# Reading the edge of a strand: a minibinder for RuvC

A phenylalanine sits between two aspartates in a loop of our target, the Holliday junction nuclease RuvC from Varibaculum. Beside that loop runs the exposed edge of a β-strand. Every structure and every effect on binding described here is inferred by computation, and none is observed in an experiment.

Target: MEPRIVCGVDPSLTSTGLARISGHQILNTDLIKTSGKADVPYKERAGRITRIAGGIATFCAGADLVVIEGPSFRSVSTSTWERAALFYRTLEHFLGADIPFAVAPPKSAKKWASGAGNAGKEAVMDCLVNVFGDFDAPSFDVSDALALAGMGAHYLGDIAPKGRGRVSALRGVQW

Starting binder, 63 residues: MKKKITVEFDVKEFSSGTINFAARISSKDFTRSFSYLVNKKNPKYDEIVKEFFERVEEFIKRQ

This is the structural model for those sequences.
């Protein structure tokens, strides 16, 4: 069996989670943490976004599919358009490299991993260990990225994880 | 202001025989934490370990 390479991307200005899998096997993970003041010049804000999007693009190079979490529409804040810019700058990289990608709504990773979009972190982690085996994550953002990658592998038929509700989570994704 | 880069390695073997090679590379406003996972019996074990350290080197050089 030749499982495809799938990446999961949980983009964030402060804490971006990344995971790369082949079937049930975790190949590598990454966490990109940045900080910055809200009132710095736009050139600096754009540079921060460029660095994060570039890091995502490098991580996802050679993937057969990327599953990226789409933006939340909860509320408008001063960082809303910066988060949107990060998202679309990242998509631009995938387009330029001809990397197929799908966009998952917020909460779908937790729904896929545990059967409920509001499940606690411990339950999500237990499910991920069941699917992928033992791993250490420096932040739950990496666990979210791993679940996104798992959704992609599930969609492609490279894994068939047990548990109800996981197929439902896939229906929300823009494949 | 001086650039200070801290590199922290953590290598852990799980009971399954899978080994997690982790590095955390920190500077004042930027941290990168990455891991490679590989089983000792994987025929690409040496290649994957080499790739992990090459990634660490590349990241340090680009700081």
């Amino acid at each position: 069996m030749e499982p495809r390479i799938v990446c999961g991307v949980d983009p964030s200005l402060t804490s971006t989670g990344l995971a790369r899998i082949s079937g049930h096997q975790i190949l590598n993970t990454d966490l990109i943490k940045t900080s910055g003041k809200a009132d710095v010049p736009y050139k600096e804000r754009a540079g921060r976004i460029t660095r994060i999007a570039g890091g995502i693009a490098t991580f996802c190079a050679g993937a057969d599919l990327v599953v990226i979490e789409g933006p939340s529409f909860r509320s408008v804040s001063t960082s809303t358009w910066e988060r949107a810019a990060l998202f679309y700058r990242t998509l631009e990289h995938f387009l330029g490299a001809d990397i197929p990608f799908a966009v998952a709504p917020p909460k779908s990773a937790k729904k896929w991993a545990s059967g409920a979009g509001n499940a606690g972190k411990e339950a999500v982690m237990d499910c991920l260990v069941n699917v992928f085996g033992d791993f250490d994550a420096p932040s739950f953002d990496v666990s979210d990225a791993l679940a996104l990658a798992g959704m992609g592998a599930h969609y492609l038929g490279d894994i068939a994880p047990k548990g109800r509700g996981r197929v439902s989570a896939l229906r929300g994704v823009q494949w | 202001m001086k650039k200070k880069i801290t590199v922290e390695f953590d290598v852990k073997e799980f009971s399954s025989g899978t080994i997690n090679f982790a590095a955390r590379i920190s500077s004042k406003d930027f941290t990168r934490s990455f891991s490679y996972l590989v089983n000792k019996k994987n025929p690409k074990y040496d290649e994957i370990v080499k790739e992990f350290f090459e990634r660490v080197e590349e990241f340090i050089k680009r700081q």

The binder lays its third strand along the target's Leu27 to Ser35, pairing backbone with backbone. Its first strand faces the loop that holds the target's Asp134, Phe135 and Asp136. Every replacement is made in the binder, and each candidate is compared with the current lead, initially the starting sequence.

## Phe14 to Leu and Arg32 to His

Q: Would Phe14 to Leu with Arg32 to His be a predicted gain or loss for binding?

A: A loss. Leu14 rests against the target's Asp134 and Phe135, as the phenylalanine does. His32 still meets the target's Ile32, but offers only a hydrogen bond to its Asp30, where arginine forms a salt bridge. The missing charge is a plausible cause, though this pair cannot separate the replacements.

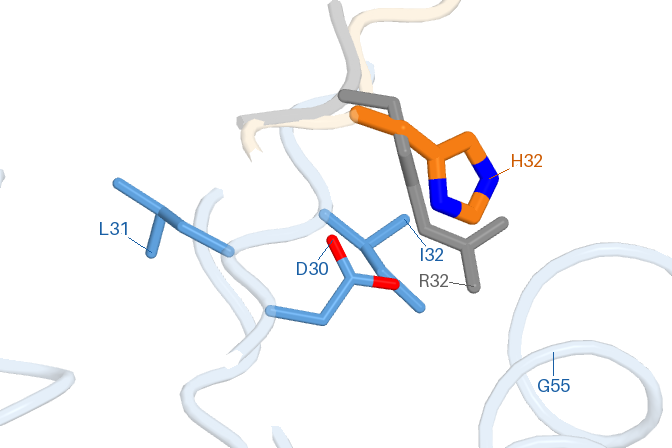
Arg32 to His near the target's Asp30 and Ile32, with the old side chain gray, the new one orange and target residues blue. Only one of the repeated predictions is pictured each time, with dashes for its possible hydrogen bonds; some don't hold up in repeat predictions, and the text doesn't count them.

## Ser15 to Ala

Q: Does predicted binding rise after Ser15 to Ala?

A: No, it stays about flat. Neither residue makes a lasting contact with the target from this loop, so the hydroxyl appears dispensable.

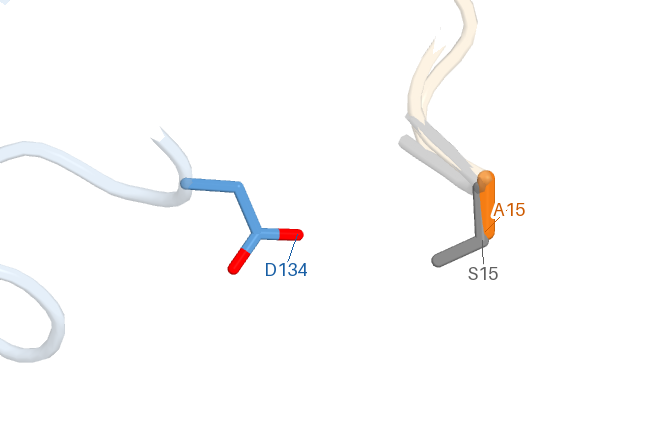
Ser15 to Ala, shown with the target's Asp134.

## Ser33 to Phe

Q: Should I prioritize Ser33 to Phe when choosing binders to make?

A: There is no particular reason to; modelled binding is about unchanged. Both residues pair through their backbone with the target's Leu31 and lie against Leu31 and Pro138. The large ring finds no new partner.

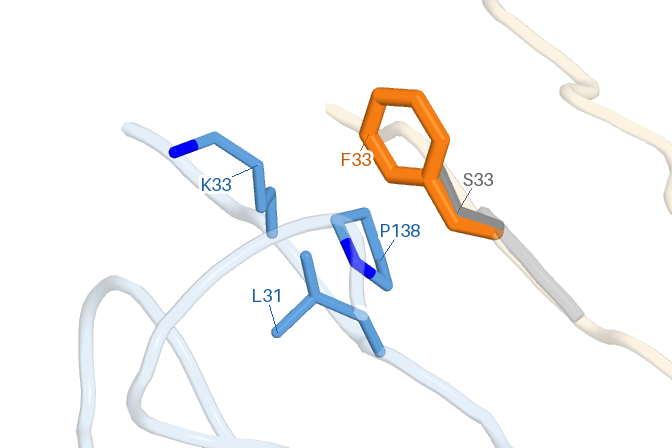
Ser33 to Phe beside the target's Leu31, Lys33 and Pro138.

## Asp29 to Asn

Q: Is Asp29 to Asn expected to help or hurt binding?

A: Neither. This loop residue keeps its backbone bond to the target's Ser35 and adds another hydrogen bond to that serine. An exposed bond may gain little, because water can satisfy the same groups.

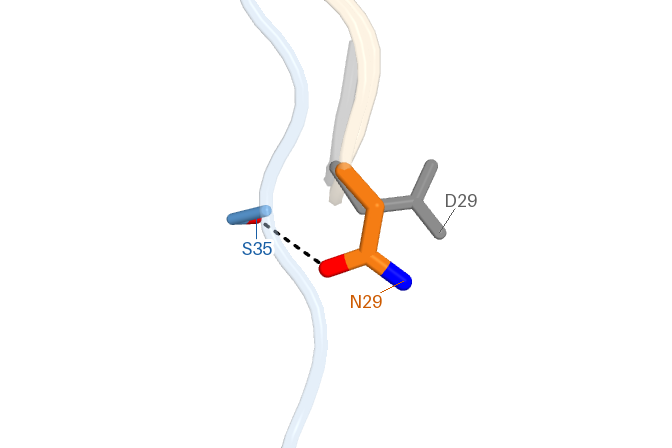
Asp29 to Asn next to the target's Ser35.

## Arg62 to Asp

Q: Does computed binding go up with Arg62 to Asp?

A: Yes, it rises. Arg62, in the binder's helix, has no stable target contact, whereas Asp62 hydrogen-bonds through its backbone to the target's Arg51. The binder's Asp29 also gains a hydrogen bond to the target's Ser35. Removing a positive charge may ease the approach to Arg51, although no salt bridge appears. This candidate becomes the current lead.

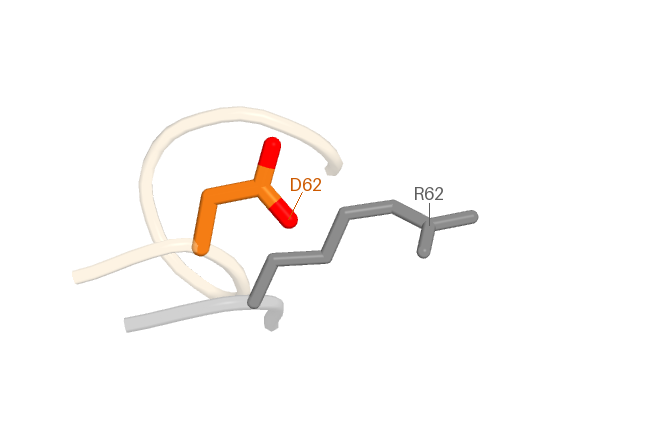
Arg62 to Asp, with no target residue near enough to draw.

## Asp62 to Glu

Q: Does Asp62 to Glu deserve priority?

A: Not especially; predicted binding holds level. Glutamate preserves the negative charge and the backbone bond to the target's Arg51, so the extra length seems unimportant. Asp62 stays.

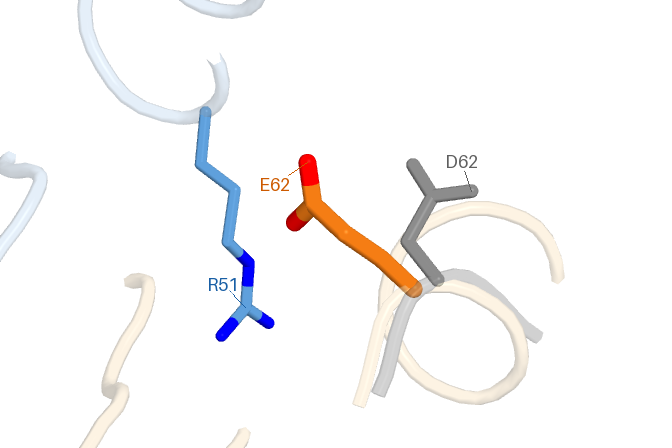
Asp62 to Glu with the target's Arg51.

## Ser33 to Tyr and Gln63 to Tyr

Q: Would Ser33 to Tyr plus Gln63 to Tyr be a modelled gain or loss?

A: A loss. Tyr33 keeps its backbone bond to the target's Leu31 and its contact with Pro138, but stops packing against Leu31. Residue 63 only grazes the target's Arg51 in either form, while the binder's Asp62 loses its bond to that arginine. Either tyrosine could be responsible.

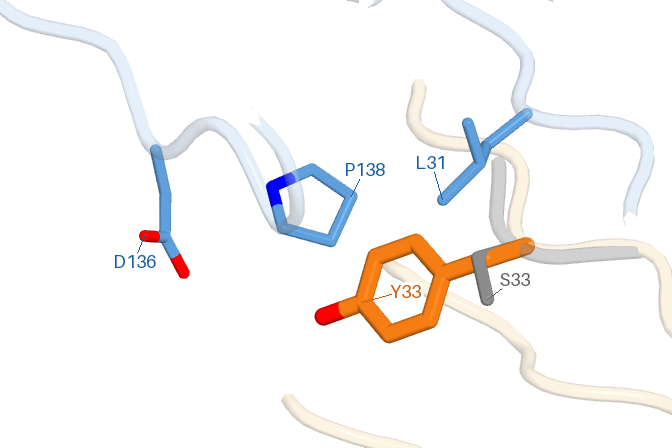
Ser33 to Tyr near the target's Leu31, Asp136 and Pro138.

## Ser35 to Asn

Q: Does predicted binding improve after the binder's Ser35 changes to Asn?

A: No, it falls. The backbone bond to the target's Thr29 survives, but the distant link from the binder's Asp62 to the target's Arg51 disappears. Perhaps the larger side chain fits poorly and nudges the binder.

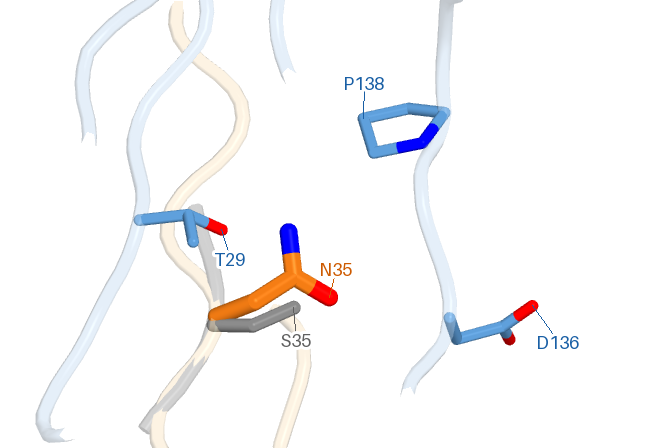
The binder's Ser35 to Asn near the target's Thr29, Asp136 and Pro138.

## Glu58 to Pro

Q: Should Glu58 to Pro move up my list?

A: No, move it well down; predicted binding falls sharply. Glu58 merely brushes the target's Thr58, and proline makes no lasting contact. The binder also loses Asp62's bond to the target's Arg51 and Asp29's extra bond to the target's Ser35. Proline lacks a backbone NH and probably distorts this helix.

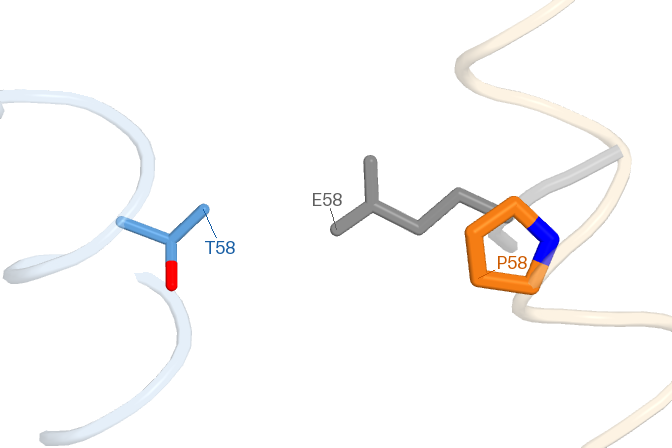
Glu58 to Pro opposite the target's Thr58.

## Leu37 to Glu

Q: Is Leu37 to Glu a computed gain or loss?

A: A large loss. Leucine nestles against the target's Ile26 and Phe135 while its backbone pairs with Leu27. Glutamate keeps Ile26 and the pairing but gives up Phe135, and the binder's Ser33 leaves the target's Pro138. A new bond from the binder's Ser35 to the target's Thr29 does not compensate. A carboxylate probably suits this oily patch badly.

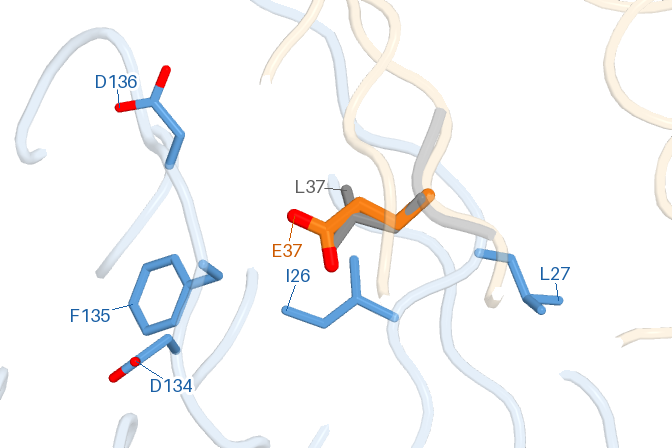
Leu37 to Glu among the target's Ile26, Leu27, Asp134, Phe135 and Asp136.

## Asp29 to Ser

Q: Is binding expected to rise after Asp29 to Ser?

A: No, it remains about the same. Serine drops the extra hydrogen bond to the target's Ser35 but retains the backbone pairing. As with asparagine, the extra bond seems to count for little.

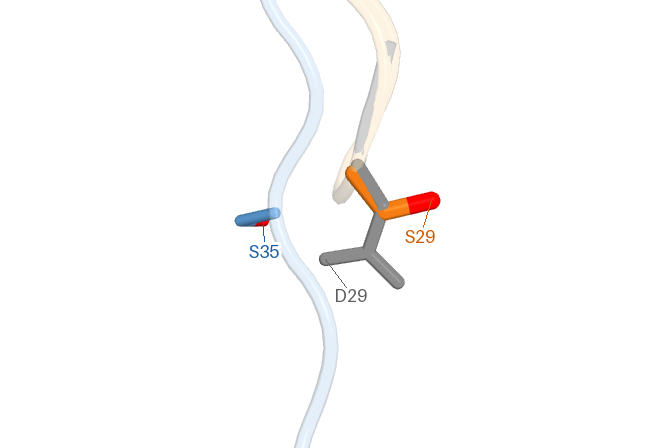
Asp29 to Ser beside the target's Ser35.

## Leu37 to Ala and Asp62 to Glu

Q: Should I prioritize Leu37 to Ala combined with Asp62 to Glu?

A: No; modelled binding drops steeply. Ala37 hardly reaches the target's Ile26 and Phe135 and loses the pairing with Leu27, while Glu62 makes no stable contact. The binder's Ser16 and Asn20 pick up bonds to the target's Asp134 and Asp136, respectively, without making up the difference. Since Glu62 alone is tolerated, losing the leucine is the likelier cause.

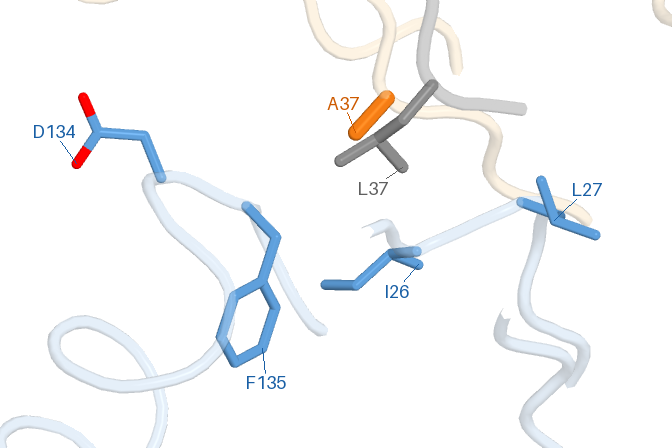
Leu37 to Ala near the target's Ile26, Leu27, Asp134 and Phe135.

## Ser35 to Lys

Q: Would changing the binder's Ser35 to Lys be a predicted gain or loss?

A: A heavy loss. Pairing with the target's Thr29 persists, and the binder's Phe14 gains contact with the target's Asp136. However, the binder's Ser33 no longer packs against the target's Leu31 and Pro138, and the bond to its Arg51 goes. Like asparagine, lysine may simply need more room than this position offers.

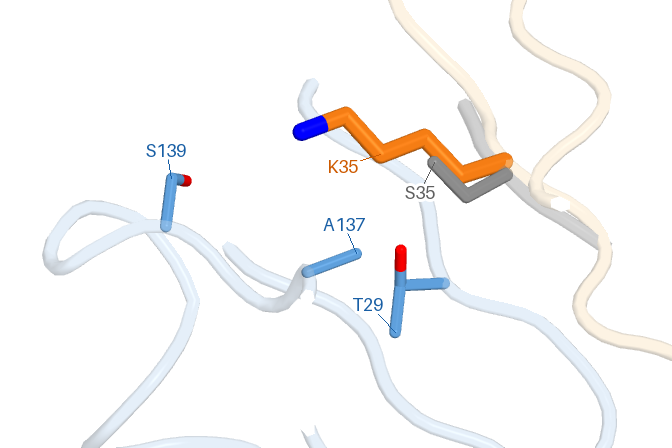
The binder's Ser35 to Lys near the target's Thr29, Ala137 and Ser139.

## Arg32 to Phe

Q: Does computed binding increase with Arg32 to Phe?

A: No, it falls a long way. The ring touches the target's Ile32 but cannot replace the salt bridge to its Asp30. The whole binder shifts: its Phe14 slides from the target's Asp134 toward Asp136 and Ala137, and its Ser33 loosens from the target's Leu31. The charge pair may help fix the binder's position.

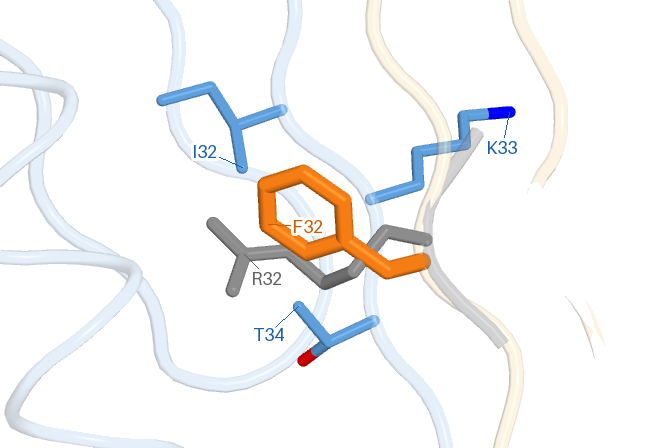
Arg32 to Phe near the target's Ile32, Lys33 and Thr34, with the old binder overlaid on the new pose.

## Tyr36 to Phe and Leu37 to Thr

Q: Is Tyr36 to Phe with Leu37 to Thr worth prioritizing?

A: No; predicted binding is much weaker. Phe36 lies against the target's Asn28 just as tyrosine does. Thr37, however, only skims the target's Ile26 and loses both Phe135 and the pairing with Leu27, though polar contacts form elsewhere. Neither replacement is tested alone, but the other results at position 37 point toward threonine.

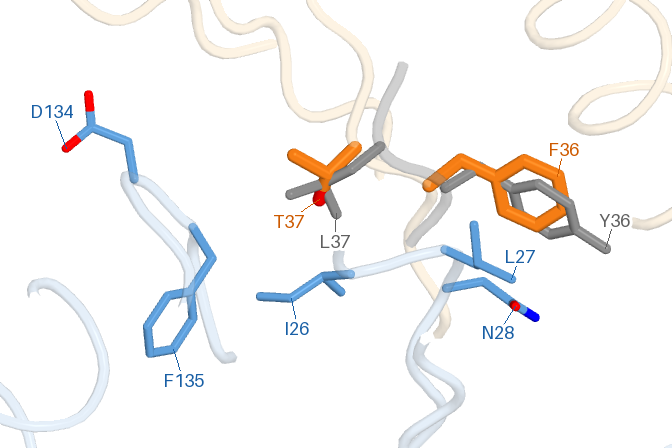
Leu37 to Thr and Tyr36 to Phe with the target's Ile26, Leu27, Asn28, Asp134 and Phe135.

## Arg32 to Gln

Q: Should we expect a gain or a loss from Arg32 to Gln?

A: A large predicted loss. Glutamine touches the target's Ile32 and hydrogen-bonds to its Asp30, but carries no charge. The binder's Ser33 loses packing with the target's Leu31, and Gln63 takes over from Asp62 in bonding to the target's Arg51. Histidine, phenylalanine and glutamine all forfeit the salt bridge, which suggests that a neutral contact is not enough.

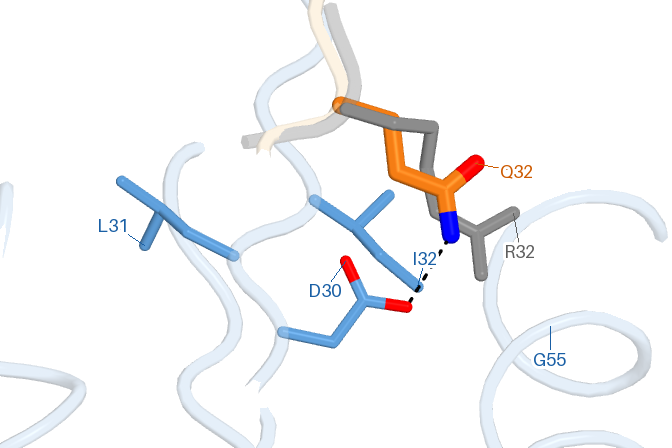
Arg32 to Gln near the target's Asp30, Leu31, Ile32 and Gly55.

## Phe14 to Arg and Asp29 to Gln

Q: Does modelled binding rise after Phe14 to Arg and Asp29 to Gln?

A: No, it drops sharply. Arg14 forms salt bridges with the target's Asp134 and Asp136, but neither it nor the binder's Leu37 now rests against the target's Phe135. Gln29 keeps only its backbone bond to the target's Ser35, and the link to the target's Arg51 vanishes. Position 29 tolerates other changes, so uncovering Phe135 is the likelier, though unproven, explanation.

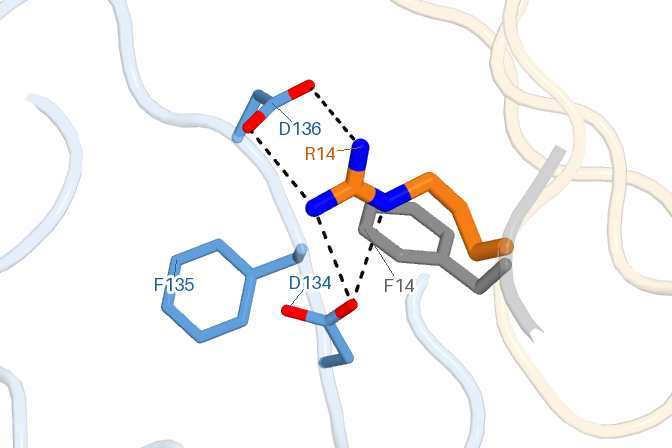
Phe14 to Arg facing the target's Asp134, Phe135 and Asp136.

## Glu58 to Lys

Q: Should I favor Glu58 to Lys?

A: No, deprioritize it; predicted binding falls. The faint contact with the target's Thr58 disappears, as do the bonds to its Arg51 and Ser35 that proline also removes. Lysine suits helices, which may explain the milder loss. Its charge could be unwelcome near Arg51, but the contacts do not establish that.

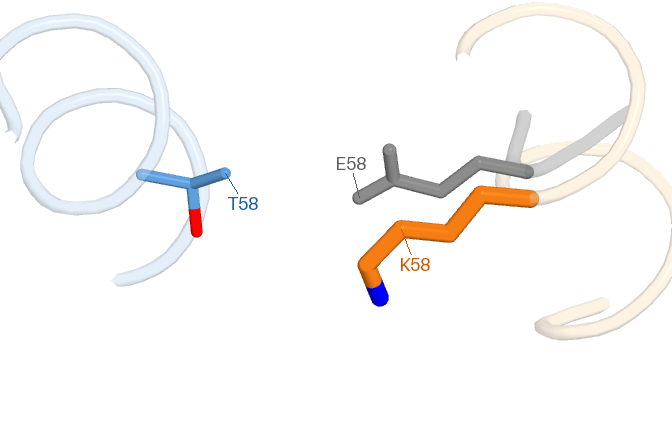
Glu58 to Lys opposite the target's Thr58.

## Asn20 to Gln and Ser35 to Ala

Q: Would Asn20 to Gln with the binder's Ser35 to Ala be a predicted gain or loss?

A: A gain. Asn20, on the binder's second strand, scarcely reaches the target's Asp136; the longer glutamine lies against it and hydrogen-bonds to its backbone. Ala35 stays small and preserves the pairing with the target's Thr29. Either replacement or both may contribute, and both enter the current lead.

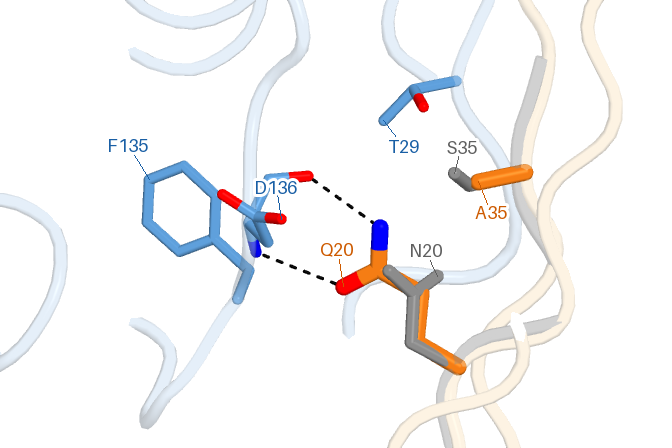
The binder's Ser35 to Ala and Asn20 to Gln near the target's Thr29, Phe135 and Asp136.

## What this target wants

The best design overall carries Asn20 to Gln, Ser35 to Ala and Arg62 to Asp. Its interface is confidently modelled, and it is predicted to bind better than the starting sequence.

Final binder: MKKKITVEFDVKEFSSGTIQFAARISSKDFTRSFAYLVNKKNPKYDEIVKEFFERVEEFIKDQ

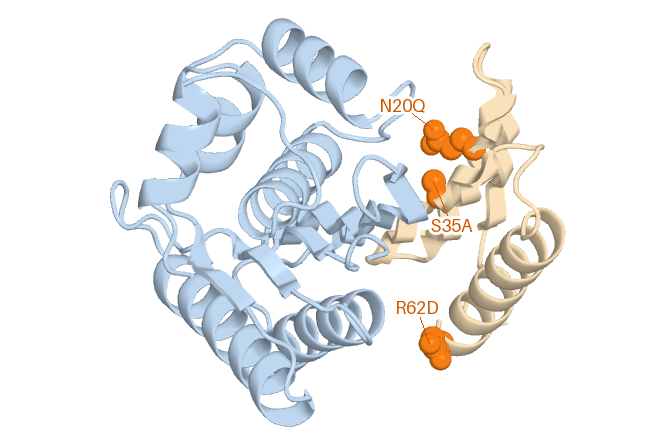
The final complex, with the target pale blue, the binder pale orange and the changed side chains as orange spheres.

The predictions favor a binder strand paired along the target's Leu27 to Ser35 and anchored by well-matched side chains. Binder position 37 calls for a sizeable hydrophobic residue, here leucine, against the target's Ile26 and Phe135. Position 32 calls for arginine's positive charge opposite the target's Asp30. The binder's Phe14 helps cover the target's Phe135, while its Phe30, left unchanged throughout, lies against the target's Ile32, Thr34 and Arg51.

Around these anchors, the models favor a small residue at binder position 35, together with a glutamine at 20 that reaches the target's Asp136. They prefer an acid to arginine at 62, although its bond to the target's Arg51 is not a steady feature of the final complex. Positions 15, 29 and 33 each accept some variation.

The predictions argue against shrinking or charging position 37, neutralizing 32, enlarging 35, or placing proline or lysine at 58. Extra polar contacts, even salt bridges, do not rescue any candidate here that gives up its hold on the target's Phe135.